# Design review: a minibinder for HpxZ

The target is oxalurate catabolism protein HpxZ from Actinoplanes: MEIDRPDVIAEVGAAFEAYERALVANDVEAILGFFAPRALRYGIADQQAGIEEQAEWRLAQGGLPPGRRLKDTDIQAYGVSTAIVTTLFGYPGSDVLGRQSQTWVRLPEGWRIVHAHVSEPSA

The starting design is a 70-residue minibinder: QYRLSREEFELVIEADRLDPKLFEQAAAVALFLVTRSGKPSLSSFLRKFIRFVRVIIRYLRNSSGRRRQS

In silico complex, binder last:
């Protein structure tokens, strides 16, 4: 199994950037298109099992606050079909950094998130 | 053969009036989900769409500038 193959890293990186643009735009249909149908997402104070639950949750939300920044974004690729993307994220006016972890898998239709976890450190 | 009740029709009208962009997004998401389910039909679309209309109406009635976490 090859690890961190540059072309795999580039593919996942492009998919992750497109996902982050959809997230910032609050384009719910585009966001959901990056998830596998059964993907489990654990959010900071919520969870969704599958994209239908995620759809309901995202439609009941406003967009993200302005000024979202990512820090220490990392991609690990194991073989040609599996990758882990992790990043810290923050907003102006707070020193608290959230954590985002995603498992990406290459499906026939493209790279998709099969699991996502988002957390914040407690005060 | 799904048919909208008077109540459901009124909710659709209200959602479109309160936030046309969010209303359109709910329709797009409902369509997206039914086409991926493998059983697309007008009935399944309307059930999901009306469910989402109820969700966004509740959000719009209760929100006053609240921001979402990522």
């Amino acid at each position: 199994m090859e690890i961190d193959r540059p072309d795999v890293i580039a593919e996942v990186g492009a998919a992750f950037e497109a996902y982050e643009r959809a997230l910032v735009a609050n384009d719910v249909e585009a966001i959901l298109g990056f998830f596998a149908p059964r993907a489990l997402r654990y959010g900071i104070a919520d969870q969704q099992a599958g994209i239908e639950e995620q759809a309901e949750w995202r439609l009941a939300q406003g967009g993200l606050p302005p000024g979202r920044r990512l820090k220490d974004t990392d991609i690990q690729a194991y073989g040609v079909s599996t990758a882990i993307v992790t990043t810290l994220f923050g907003y102006p006016g707070s020193d608290v950094l959230g954590r985002q972890s995603q498992t990406w898998v290459r499906l026939p239709e493209g790279w998709r998130i099969v699991h996502a976890h988002v957390s914040e450190p407690s005060a | 053969q799904y048919r909208l009740s008077r109540e459901e029709f009124e909710l659709v009208i209200e959602a479109d009036r309160l936030d046309p962009k969010l209303f359109e997004q709910a329709a797009a998401v409902a369509l997206f989900l039914v086409t991926r389910s493998g059983k697309p039909s007008l009935s399944s679309f309307l059930r999901k769409f009306i469910r989402f209309v109820r969700v966004i109406i509740r959000y719009l009635r209760n929100s006053s500038g609240r921001r979402r976490q990522s």

The site combines hydrophobic target residues (V28, L32, I51, A55, L59, A60) with acidic ones (E29, E52, E56). The binder meets it with Q25, V29, F32 and L33 from helix 2, and F52, V55, I56 and Y59 from helix 3. Binder K48 and R51 add salt bridges.

All structures and binding outcomes here come from computation, not experiment. Each candidate makes substitutions in the current lead, the best binder at that point.

## Candidate 1

The substitutions are A to R at position 28 in helix 2, plus R to P at position 66 and R to S at position 67 in the C-terminal tail. A28 grazes target E29, and neither arginine has a stable partner.

The combination is predicted to be advantageous and becomes the current lead. R28 still only grazes target E29, but P66 rests against target P65 and S67 hydrogen-bonds to target Q61. Binder residues 68 to 70 now engage the target too. Proline may stiffen the tail into a useful shape, though no substitution is tested alone.

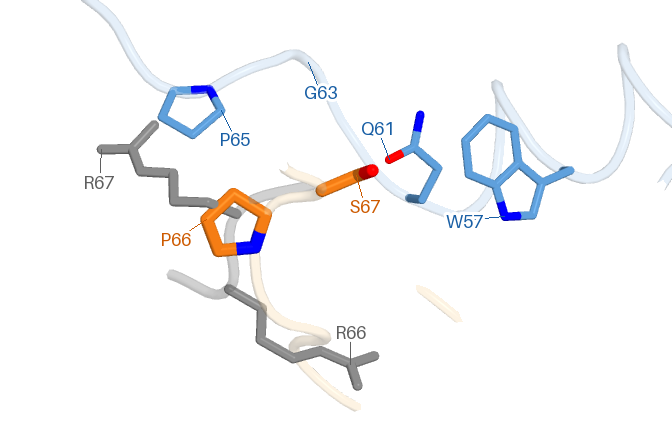
R to S at position 67 and R to P at position 66 near target Q61 and P65, with the old binder overlaid on the new pose (old side chains gray, new orange, target blue). Only one of the repeated predictions is pictured each time, with dashes for its possible hydrogen bonds; the text counts only contacts that most of the models share.

## Candidate 2

This candidate changes L to Y at position 33, P to W at position 66 and S to L at position 67. L33 touches target I51 and E52, while the tail pair holds target P65 and Q61.

The result is predicted to be severely damaging. Y33 hydrogen-bonds to target E52 but leaves I51, and both new tail residues lack steady contacts. Lost hydrophobic packing, a loosened tail or both could be responsible.

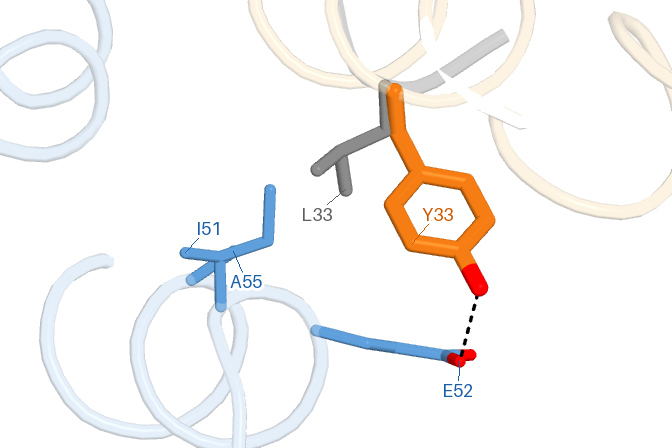
L to Y at position 33, with target I51, E52 and A55.

## Candidate 3

The tail takes R to M at position 68 and S to L at position 70. Binder R68 forms a salt bridge with target E120 and hydrogen bonds with Y91 and V96. S70 touches target L23 and hydrogen-bonds to R41, R58 and Q100.

The pair is predicted to be tolerated, leaving the lead unchanged. Neither new residue holds the target, although binder R36 gains a hydrogen bond to the target F35 backbone. The tip may contribute less than its contacts suggest.

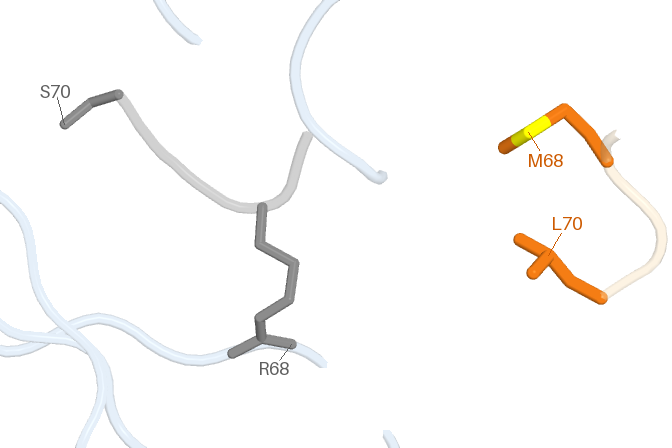
S to L at position 70 and R to M at position 68, overlaid on the new pose, with no target residue close enough to draw.

## Candidate 4

Q to A at position 69 accompanies S to N at position 70. Q69 lies against target G43, I44 and W57, hydrogen-bonding to D46 and the I44 backbone, while S70 bonds to target R41, R58 and Q100.

These are predicted to be tolerated, without gain. Both positions lose their stable contacts, again suggesting a dispensable tip.

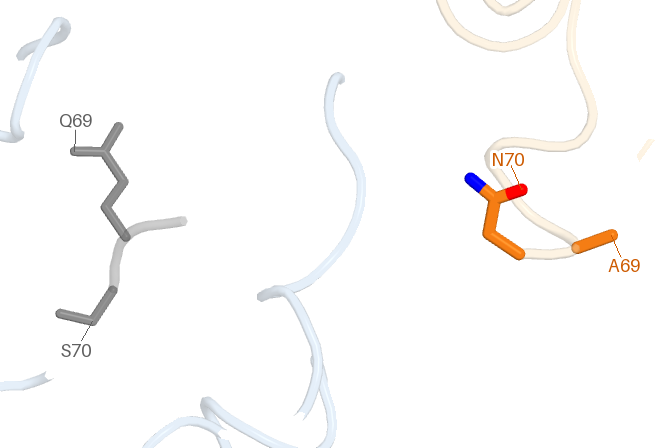
S to N at position 70 and Q to A at position 69, overlaid on the new pose, with no target residue in range.

## Candidate 5

Two helical aromatics change: F to I at position 32 and F to Y at position 52. F32 covers target E29, L32 and G33, and F52 covers target A55, E56 and L59.

Together they are predicted to be strongly damaging. I32 reaches only target E29, Y52 keeps the same partners, and binder Q25 loses its hydrogen bond to the target V28 backbone. Isoleucine probably covers this patch less well than a flat ring, and the added hydroxyl may carry its own cost.

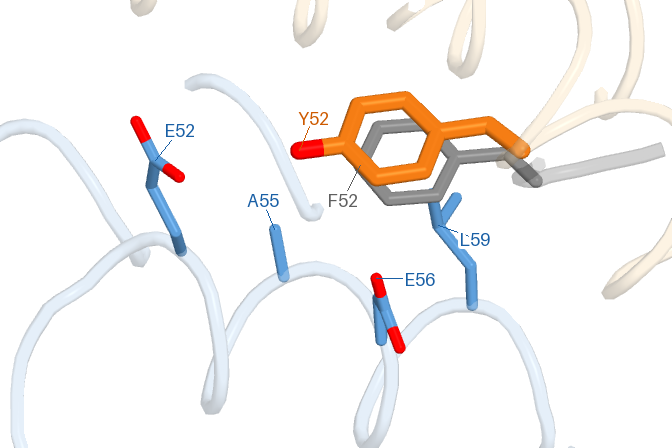
F to Y at position 52, with target A55, E56 and L59.

## Candidate 6

Here L to M at position 22 joins F to I at position 32, both in helix 2. L22 brushes target L59, and F32 spans target E29, L32 and G33.

This pairing is predicted to be damaging. M22 remains peripheral, while I32 again gives up target L32 and G33, making the missing ring the likelier cause.

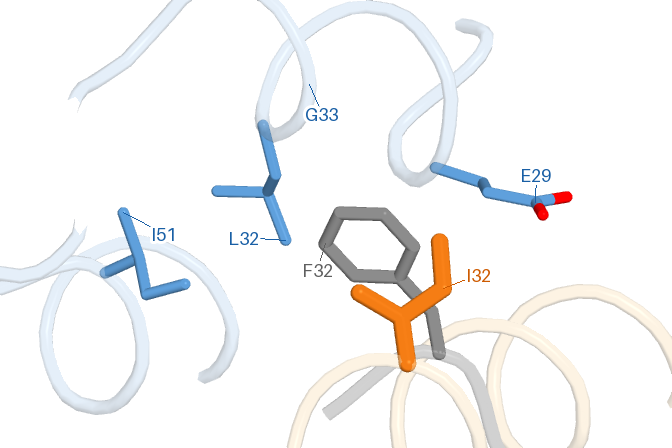
F to I at position 32, with target E29, L32 and G33.

## Candidate 7

The substitutions are R to K at position 51 and Q to A at position 69. R51 forms salt bridges with target E52 and E56, and Q69 contacts target G43, I44, D46 and W57.

They are predicted to be tolerated, and the lead stands. K51 keeps both bridges, so either positive side chain appears to suit this acidic patch. A69 only skims target W57 and L64.

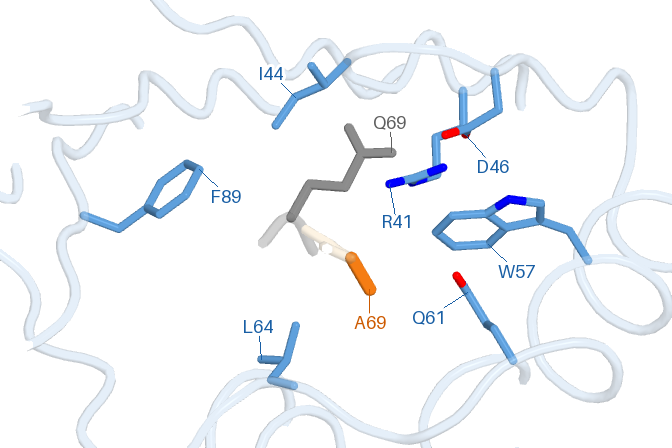
Q to A at position 69, with target I44, D46, W57 and L64.

## Candidate 8

This candidate combines R to F at position 51, I to F at position 56 and Q to D at position 69. R51 pairs with target E52 and E56, I56 touches target L59, and Q69 bonds to target I44 and D46.

The set is predicted to be severely damaging. F51 touches target E56 but cannot form salt bridges, and F56 scarcely reaches target L59. D69 gains a bridge to target R41 but sits near the like-charged D46. Poorer charge matching is a plausible cause, possibly compounded by weaker packing.

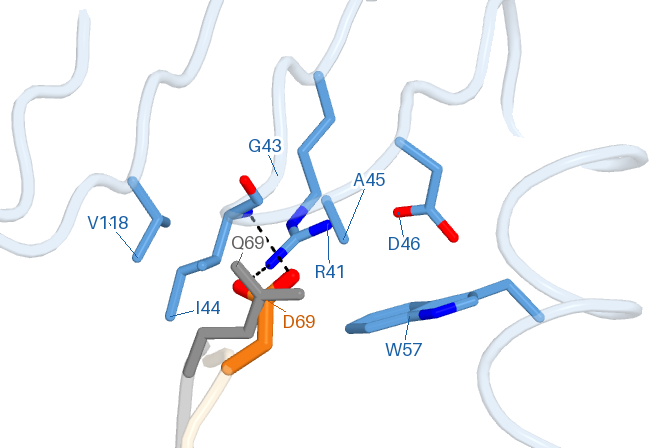
Q to D at position 69, with target R41, I44, D46 and W57.

## Candidate 9

The changes are L to H at position 22, S to D at position 67 and Q to K at position 69. L22 grazes target L59, S67 bonds to target Q61, and Q69 bonds to target I44 and D46.

The trio is predicted to be tolerated but does not displace the lead. H22 hydrogen-bonds to the target L59 backbone, D67 loses its partner, and K69 forms a salt bridge with target E120. Gains and losses may cancel as the tail rearranges.

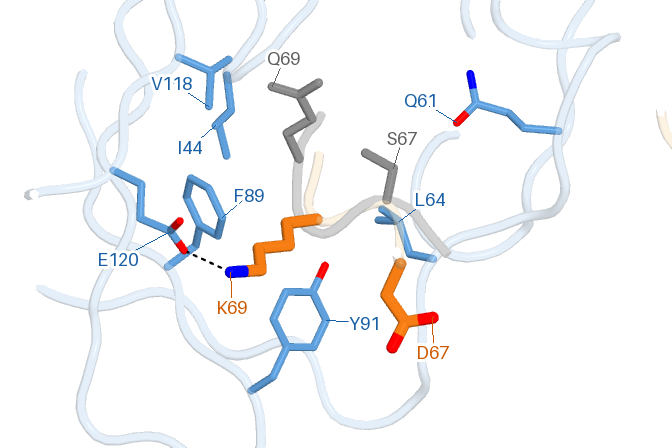
Q to K at position 69 and S to D at position 67, with target I44, Q61, Y91 and E120.

## Candidate 10

Helix 3 takes F to L at position 52 and Y to R at position 59. F52 lies against target A55, E56 and L59, and Y59 against target A60 and Q61.

This candidate is predicted to be advantageous, and both substitutions enter the current lead. L52 retains target E56 and L59. R59 keeps the tyrosine's packing partners and hydrogen-bonds to the backbones of target L59 and Q61. Arginine suits the exposed carbonyls at a helix end, which may explain the gain. The smaller leucine could also help, as target L59 now packs against binder V55 in place of I56.

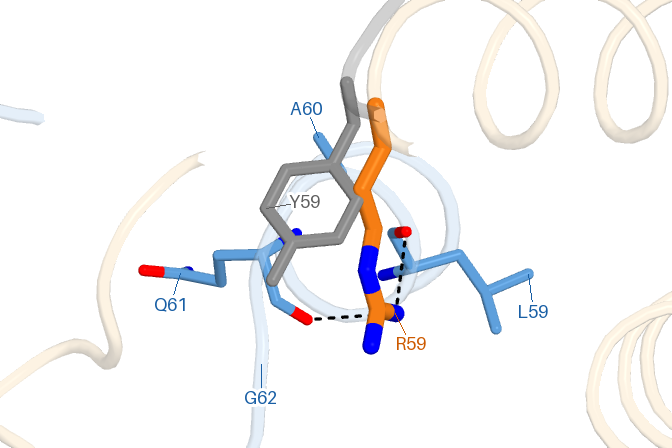
Y to R at position 59, with target L59, A60, Q61 and G62.

## Candidate 11

V to T at position 29 comes with S to N at position 70. V29 touches target V28, E29 and L59, while S70 bonds to target Y19, R41, R58 and Q100.

The outcome is essentially unchanged, so the pair is predicted to be tolerated. T29 keeps only target L59, and N70 only a backbone hydrogen bond to target R41. Threonine's similarity in shape to valine may limit the cost.

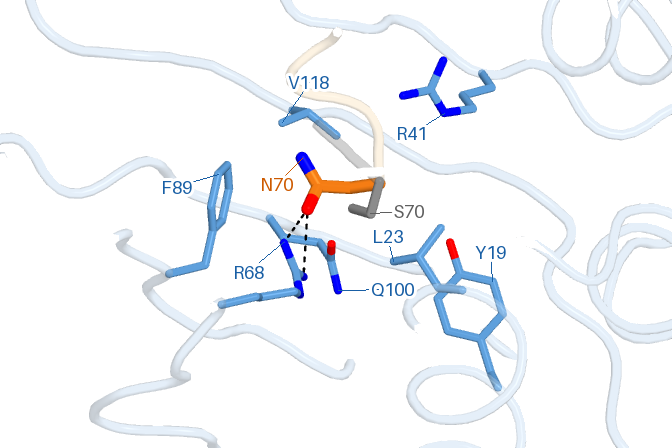
S to N at position 70, with target Y19, L23, R41 and Q100.

## Candidate 12

V to T at position 29 and S to N at position 70 return, alongside K to M at position 48. V29 and S70 start with the contacts just described, and K48 forms a salt bridge with target E52.

This too is predicted to be tolerated, with no change of lead. T29 keeps target L59, N70 disengages, and M48 rests against target E52. Binder R51 picks up a bridge to that glutamate, perhaps compensating for the lysine.

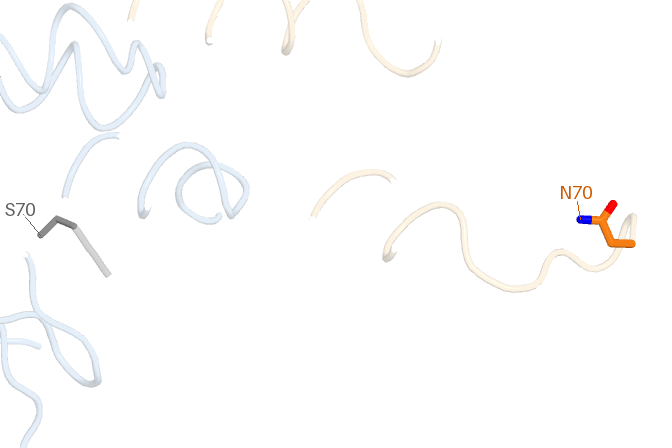
S to N at position 70, overlaid on the new pose, with no target residue near enough to show.

## Candidate 13

The substitutions are F to I at position 32, R to G at position 59 and P to I at position 66. F32 covers target E29, L32 and G33, R59 bonds to target L59 and Q61, and P66 meets target P65.

The effect is predicted to be severely damaging. I32 keeps only target E29, while G59 and I66 merely brush target A60 and Q61, respectively. Each loss could contribute, and glycine may also weaken helix 3.

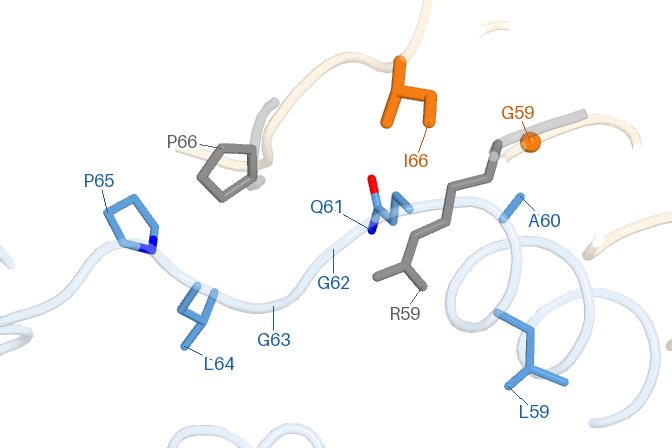
R to G at position 59 and P to I at position 66, with target L59, A60, Q61 and P65.

## Candidate 14

Helix 2 takes L to F at position 22 and R to E at position 36. L22 grazes target L59, while R36 touches target P37 and I51 near the like-charged R112.

The pair is predicted to be strongly damaging. F22 finds no stable partner, E36 keeps only target I51, and binder R59 and S67 lose their hydrogen bonds to target Q61. These losses may outweigh any relief of repulsion, but the contacts do not reveal which substitution causes them.

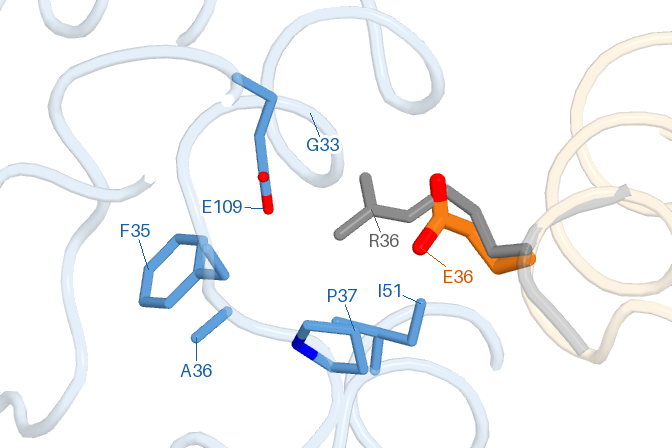
R to E at position 36, with target F35, P37, I51 and E109.

## Candidate 15

This candidate makes V to I at position 29, I to L at position 56 and Q to A at position 69. V29 touches target V28, E29 and L59, I56 grazes target L59, and Q69 bonds to target I44 and D46.

It is predicted to be damaging. I29 keeps the same partners, L56 meets target L59, and A69 touches only target I44. Binder Q25, S67 and S70 lose hydrogen bonds. Since A69 appears in tolerated candidates, the helical substitutions are the likelier cause, perhaps by shifting how the binder sits.

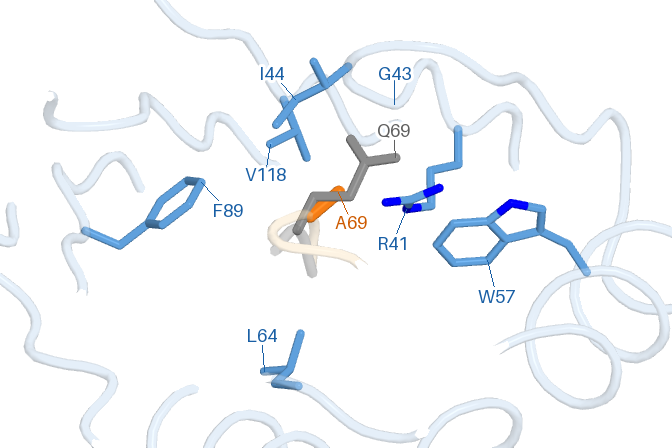
Q to A at position 69, with target G43, I44 and W57.

## Candidate 16

Q to A at position 69 and S to N at position 70 are tried on the current lead. Q69 bonds to target I44 and D46, and S70 to target Y19, R41, R58 and Q100.

Once more they are predicted to be tolerated, without benefit. A69 touches target W57, while N70 bonds to target R41, R58 and R68 and lies against F89 and V118. The same pair is neutral when detached in candidate 4, suggesting that docking the tip matters little.

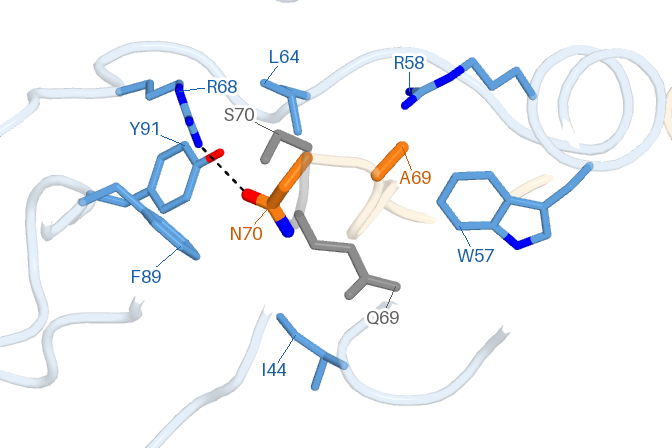
S to N at position 70 and Q to A at position 69, with target W57, R58, R68 and F89.

## Candidate 17

The changes are F to Y at position 32 and S to A at position 67. F32 covers target E29, L32 and G33, and S67 hydrogen-bonds to target Q61.

They are predicted to be tolerated, and the lead stays. Y32 retains target E29 and L32, A67 still touches target Q61, and binder R36 gains hydrogen bonds to the backbones of target L32 and F35. An aromatic ring seems to preserve coverage that isoleucine cannot.

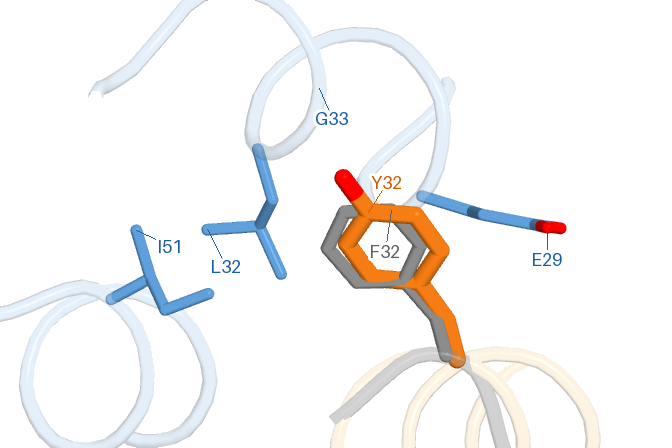
F to Y at position 32, with target E29, L32 and G33.

## What the target wants

Candidate 10 is predicted to be best overall, carrying R28, L52, R59, P66 and S67 in a confidently modelled interface: QYRLSREEFELVIEADRLDPKLFEQAARVALFLVTRSGKPSLSSFLRKFIRLVRVIIRRLRNSSGPSRQS

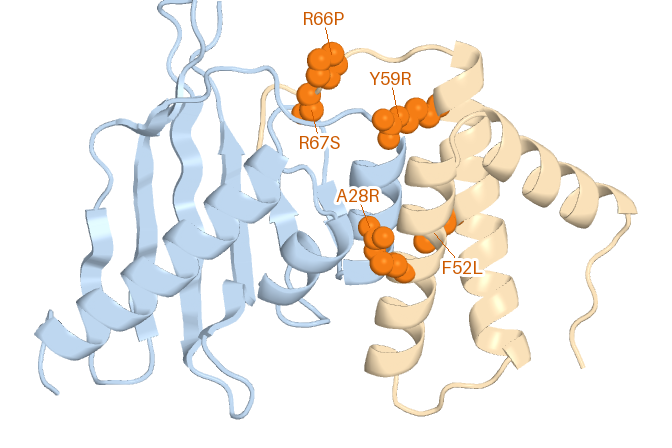
The final complex, with the target pale blue, the binder pale orange and side chains that differ from the start as orange spheres.

The predictions favor an interface carried by helices 2 and 3, although every positional preference is inferred from combined substitutions. On binder helix 2, they favor an aromatic ring at 32, leucine at 33, arginine at 36 and a valine-sized residue at 29. R28 also pairs with target E29 in the final model. On helix 3, they favor a positive charge at 51 facing target E52 and E56, and leucine at 52 against target L59, together with arginine at 59 bonding to the target backbone.

In the tail, the predictions favor proline at 66 followed by serine, with some latitude at 67. Positions 68 to 70 accept varied side chains despite their many modelled contacts. Combinations to avoid include those with isoleucine at 32, tyrosine at 33 or 52, glutamate at 36, phenylalanine at 51 and 56, glycine at 59, or a bulky replacement for P66.